Editing a minibinder against an Oscillibacter CheW-like protein

The target is a CheW-like domain-containing protein from Oscillibacter, possibly just one domain of it. All structures and binding effects described here are computed, not measured.

Target sequence: MNMIDDGTSARAGLEEEVEQYLVFRCDALRIGVRVDCVVEALINQVVTPLPMLPDYVCGIINLRGEVVPVVSIRLRLGKPSADEQSIIVLNVNGTQLGILVDRVDQMVKLPRSSILPMPATNSQKLMCGMSSLPDGGTMLELDSAVLLEH

Starting design: MKRRKSFPLDLSTSEIRDILRALKNSKNPLLKFMYASFKEYLREQARDDEAARYYLYIIEDVEEEDE

Predicted starting complex, target first:
């Protein structure tokens, strides 16, 4: 933040408000989650499985003494598993959740006005918005709170 | 039909107990769901699976700790 002196302050008066997203892959889909919700990303983290839970519940991890559940995004969307090696740990309104994803791609800044609502479909309950990416592809916005539902 | 998966048997009793205690006491809705689902699954299996009966015994012990 830059300050202009003579007692003035440099203001972030945002004419175009932007949101920052961490974009990750699930098969051919590009999915974004707001950076504000991201705690950290883990690579090759071992997940402790628990038996006979829904397929998409991978198990738990111990994150600095706290037990955090891990959910597979592929399986939650009805896609077959692959060699997913990345876990993004999210904080969803004070509740931690790990999501197993194919890989983390990039961070993007998108204007708030560019995020459009999803069409109503049952196959897209996890996504709450969509936006065009600079390369012409589409980013789907993850509704992280839905992952905590069962 | 949902296929059952074996529980990791290389965990010690104290490790299993600590996991179950953490699941039981969590405010995380998904962990609460996992605890309840695992308990219900074990009840279904207890007739035919000695390990399931053992895990139910541990669960009962952990639940008595709150009284």
């Amino acid at each position: 933040m830059n300050m202009i002196d003579d007692g003035t302050s440099a203001r972030a008066g945002l004419e175009e408000e932007v949101e920052q997203y961490l974009v990750f892959r699930c098969d051919a889909l590009r999915i974004g989650v707001r950076v504000d919700c991201v705690v950290e990303a883990l690579i090759n983290q071992v997940v402790t499985p628990l038996p006979m839970l829904p397929d998409y519940v991978c198990g738990i991890i111990n994150l600095r003494g706290e037990v955090v559940p891990v959910v597979s995004i592929r399986l939650r969307l009805g896609k077959p598993s692959a060699d997913e090696q990345s876990i993004i740990v999210l904080n969803v309104n004070g509740t931690q959740l790990g999501i197993l994803v194919d890989r983390v791609d990039q961070m993007v800044k998108l204007p708030r006005s560019s995020i459009l609502p999803m069409p109503a479909t049952n196959s897209q309950k996890l996504m709450c918005g969509m936006s065009s990416l600079p390369d012409g592809g589409t980013m789907l916005e993850l509704d992280s709170a839905v992952l905590l539902e069962h | 039909m949902k296929r059952r998966k074996s529980f990791p048997l290389d965990l010690s009793t104290s490790e299993i107990r600590d996991i179950l205690r953490a699941l039981k006491n969590s405010k995380n809705p998904l962990l609460k769901f996992m605890y309840a689902s695992f308990k219900e699954y074990l009840r279904e299996q207890a007739r035919d699976d000695e390990a399931a009966r053992y895990y139910l015994y541990i669960i009962e012990d952990v639940e008595e700790e709150d009284e």

The 67-residue binder rests mainly on its second helix. There L30 and L31 meet the target's P69, F33 meets P54 and H150, M34 meets L53, V57 and G59, and F38 and Y41 meet P51 and M52, respectively. From helix 1, I19 and A22 reach the target's I60 and V67. In the binder's loops, F7 touches target P51, and N28 hydrogen-bonds to the backbone of target Q96. Each round edits the best design so far, called the parent.

Round 1. L30→N replaces a helix 2 leucine that lies against the target's P69. The modelled interaction gets much weaker. No reliable pose emerges, probably because a polar amide makes a poor partner for the nonpolar proline ring.

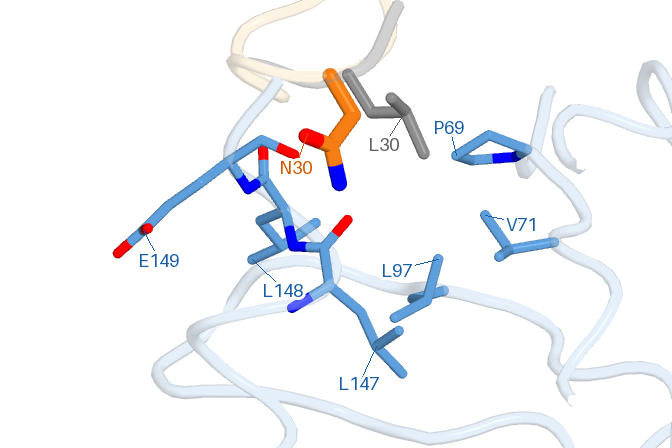
L30→N near target P69, V71 and L148, overlaid on the parent's pose, with the old side chain gray, the new one orange and target residues blue. These views use one predicted model apiece and draw its polar contacts as dashes; the text counts only contacts that most of the models share.

Round 2. M34→L changes the helix 2 methionine touching target L53, V57 and G59. The variant ranks worse. Leucine keeps L53 and V57 but misses G59, suggesting that methionine's longer, flexible chain reaches where a branched one cannot.

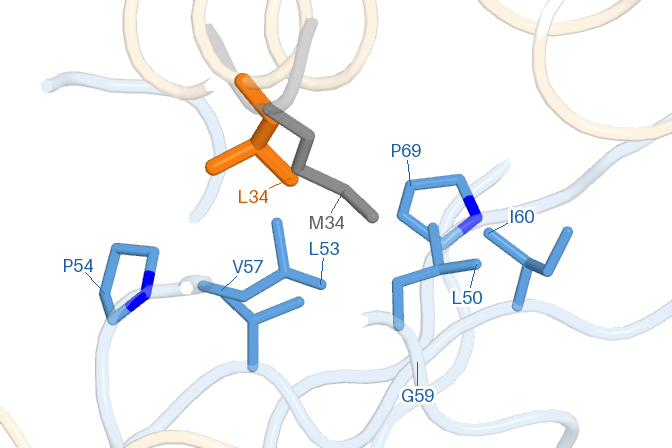
M34→L with target L53, V57 and G59.

Round 3. L31→H alters the helix 2 contact with target V67 and P69. The calculation strongly disfavors it. The binder's placement becomes uncertain; a polar ring likely fits this hydrophobic patch badly.

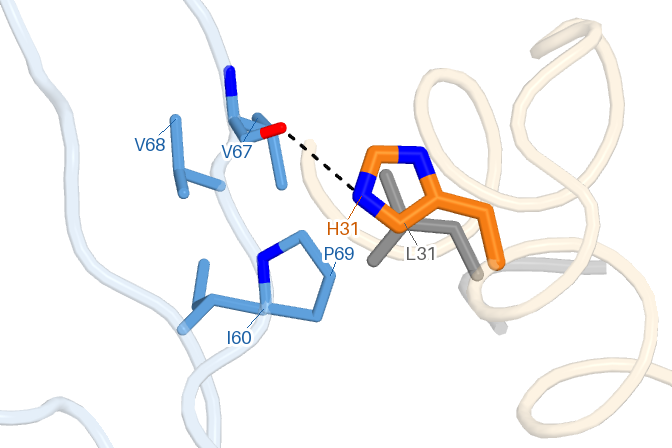
L31→H beside target V67 and P69.

Round 4. K2→P/Y57→K edits the binder's N-terminal loop and helix 3, where neither residue makes a lasting target contact. The pair scores above the parent and is carried forward. The new residues also stay clear of the target, so contacts do not explain the predicted gain, and neither edit can be credited alone.

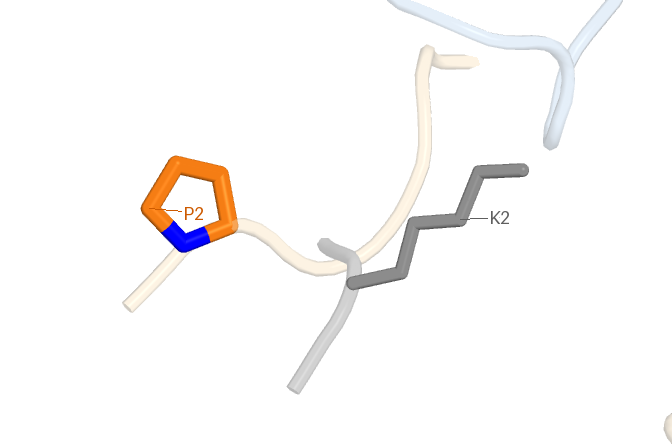
K2→P, with the old binder laid onto the new pose and no target residue near enough to draw.

Round 5. L11→R/L30→E puts charges in place of a loop leucine grazing target T48 and the leucine on target P69. The result is a large predicted loss, with no dependable pose. Given round 1, glutamate on that nonpolar surface could be reason enough, though L11→R may contribute.

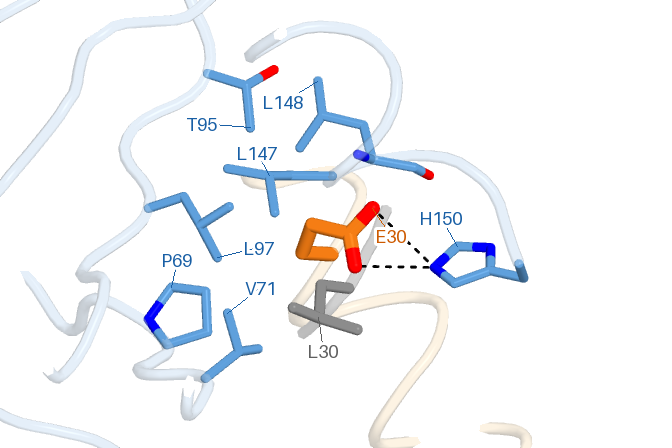
L30→E near target P69, V71 and L148.

Round 6. K5→N/F38→R changes a loop lysine that brushes target P51 and a helix 2 phenylalanine that packs against it. This design scores far below the parent. N5 grazes target M52, and R38 still reaches P51. Arginine probably covers proline less well than an aromatic ring does, but the edits are not separated.

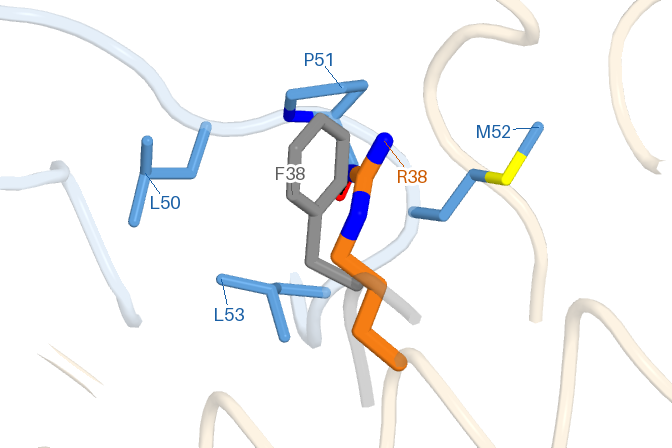
F38→R with target L50, P51 and M52.

Round 7. K5→E/I19→V edits the same lysine and shortens the helix 1 residue on target I60. The ranking is essentially unchanged, and the parent stays. E5 has no persistent contact, V19 still meets I60, and binder L11 now rests on target T48. Valine appears to supply enough nonpolar surface here.

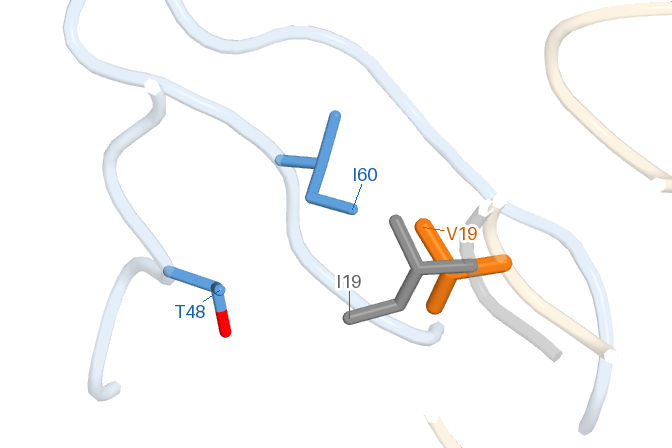
I19→V beside target T48 and I60.

Round 8. R4→L replaces an N-terminal loop arginine that only skims target M52. The modelled interaction gets much stronger, and this becomes the parent. L4 itself has no stable target contact, but binder E40 and E44 now lie against M52. The effect seems indirect: removing the arginine may let helix 2 settle closer.

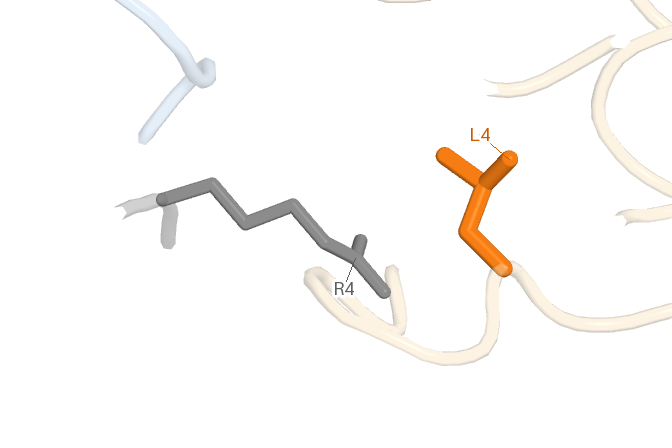
R4→L, with the old binder laid onto the new pose and no target residue within drawing range.

Round 9. F33→Y adds a hydroxyl to the helix 2 ring touching target L53, P54 and H150. It scores about level with the parent and is not kept. Tyrosine preserves those contacts, so the shared ring is probably what counts. Binder S37 gains a hydrogen bond to the backbone of target M52, while E44 loses touch with that residue.

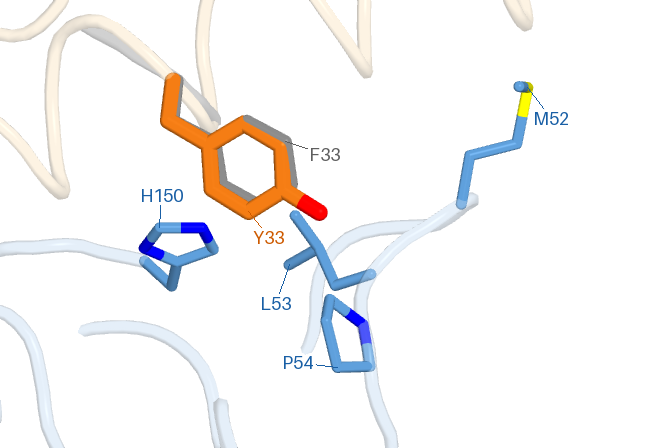
F33→Y with target L53, P54 and H150.

Round 10. F7→I/A52→N edits the loop phenylalanine, now spanning target P49, L50 and P51, and a helix 3 alanine with no regular contact. The calculation disfavors the pair. I7 retains only P49, N52 stays off the target, and binder M34 leaves target L50. Binder L4 gains target L53 and P54, and K5 forms a backbone hydrogen bond with target M52, but these apparently cannot offset the missing ring.

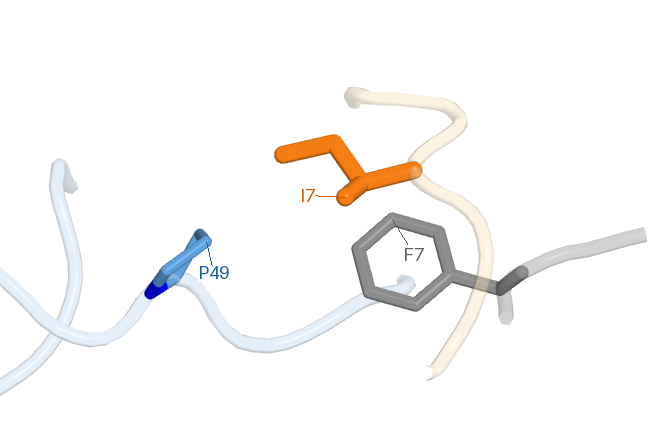
F7→I near target P49, with the old binder laid onto the new pose.

Round 11. F7→Y/L30→N changes that same phenylalanine and the leucine now touching target P69 and L148. The variant ranks far worse, and its pose is unresolved. L30→N alone had a similar effect in round 1, so this says little about tyrosine at position 7.

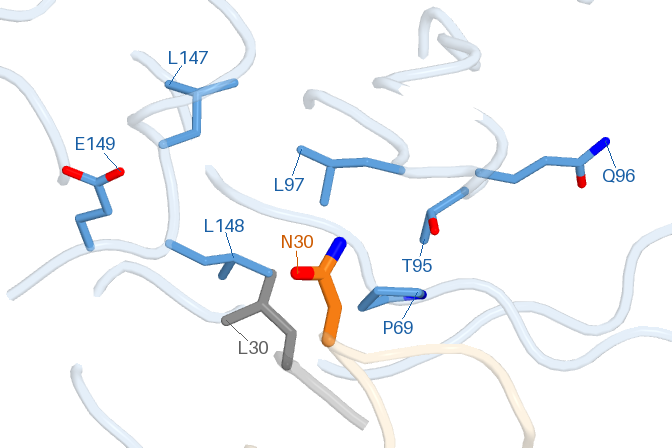
L30→N near target P69, L97 and L148.

Round 12. L31→Y places a large ring where leucine meets target V67 and P69. A steep predicted loss follows. Y31 hydrogen-bonds to the backbones of target V67 and Q96 and touches P69 and T95, but the binder shifts. Its N28 loses P69 and the bond to Q96, and its M34 leaves L50. Together with round 3, this suggests the site suits a compact aliphatic chain better than a polar ring.

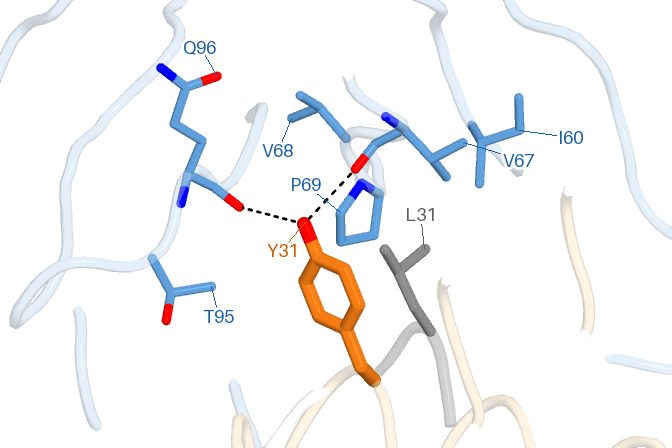
L31→Y among target V67, P69, T95 and Q96.

Round 13. F7→L swaps the ring over target P49, L50 and P51 for an aliphatic chain. The modelled interaction weakens sharply. L7 reaches only P51, and binder E40 and E44 both leave target M52. As with isoleucine, hydrophobicity alone seems insufficient; a broad, flat ring can span more of this proline-rich loop.

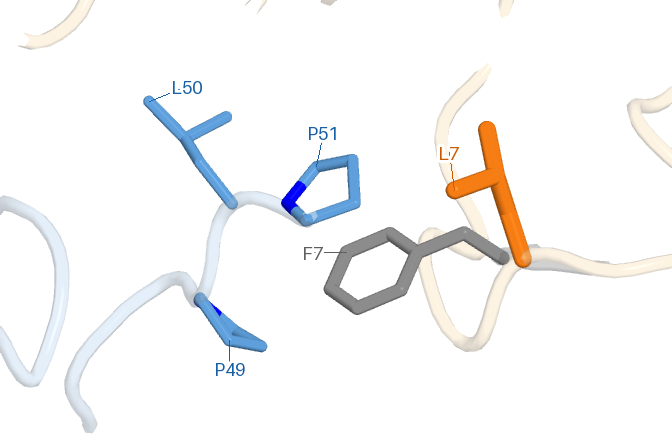
F7→L with target P49, L50 and P51.

Round 14. L23→Y/S37→L enlarges a helix 1 leucine lightly touching target L50, I60 and V67, and a helix 2 serine against target M52. The pair scores well below the parent, by a large margin. No trustworthy pose is found. Crowding is a plausible cause, but either edit could be responsible.

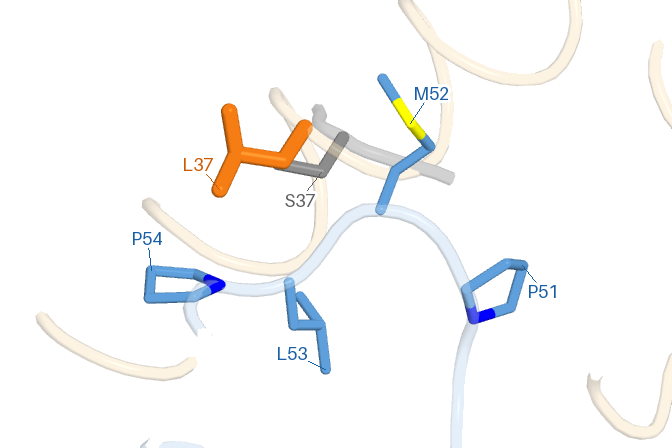
S37→L near target P51, M52 and L53.

Round 15. K27→D/F33→Y reverses a loop charge with no consistent target contact and revisits the ring on target L53, P54 and H150. The calculation shows no clear preference, so the parent stays. D27 remains off the target, Y33 holds the ring's contacts, and binder S37 again bonds to the backbone of target M52. Both substitutions appear tolerated.

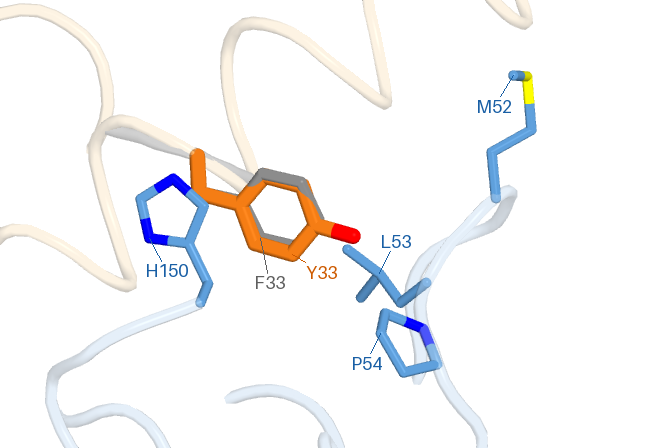
F33→Y beside target M52, L53, P54 and H150.

Round 16. L23→S shrinks the leucine at the edge of target L50, I60 and V67. The design ranks worse. Serine makes no lasting contact, and binder M34 loses target P69. Despite its light touch, leucine may support the neighbouring interface side chains.

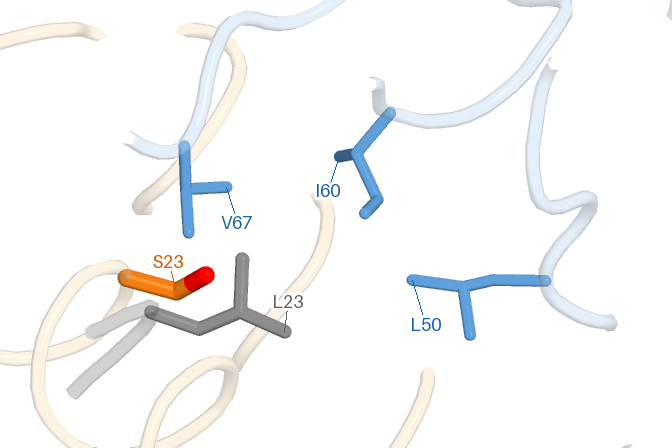
L23→S with target L50, I60 and V67.

The best design overall comes from round 8 and carries K2→P/R4→L/Y57→K. It ranks far better than the start, with a confidently predicted interface.

Final design: MPRLKSFPLDLSTSEIRDILRALKNSKNPLLKFMYASFKEYLREQARDDEAARYYLKIIEDVEEEDE

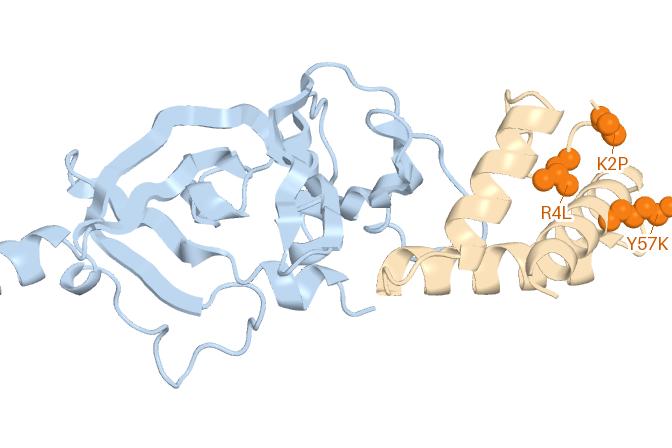
The final complex, with the target pale blue, the binder pale orange and side chains that differ from the start as orange spheres.

For this target, the predictions favor nonpolar cover on two neighbouring surfaces. Around the target's V67 and P69, they favor binder leucines at 30 and 31, with N28 bonding to the backbone of target Q96. Along the target's loop from P49 to P54, they favor phenylalanine at binder position 7, phenylalanine or tyrosine at 33, and probably an aromatic ring at 38. Flexible M34 bridges the two surfaces. Near target I60, leucine is preferred at binder position 23, while 19 appears to accept isoleucine or valine. Binder S37, E40, Y41 and E44 surround target M52.

The calculations argue against polar or charged residues at binder position 30, polar rings at 31, leucine at 34, aliphatic replacements at 7, and enlarging 23 and 37 together. They also favor leucine over arginine at 4, a reminder that a residue with no steady target contact can still shape the predicted interface.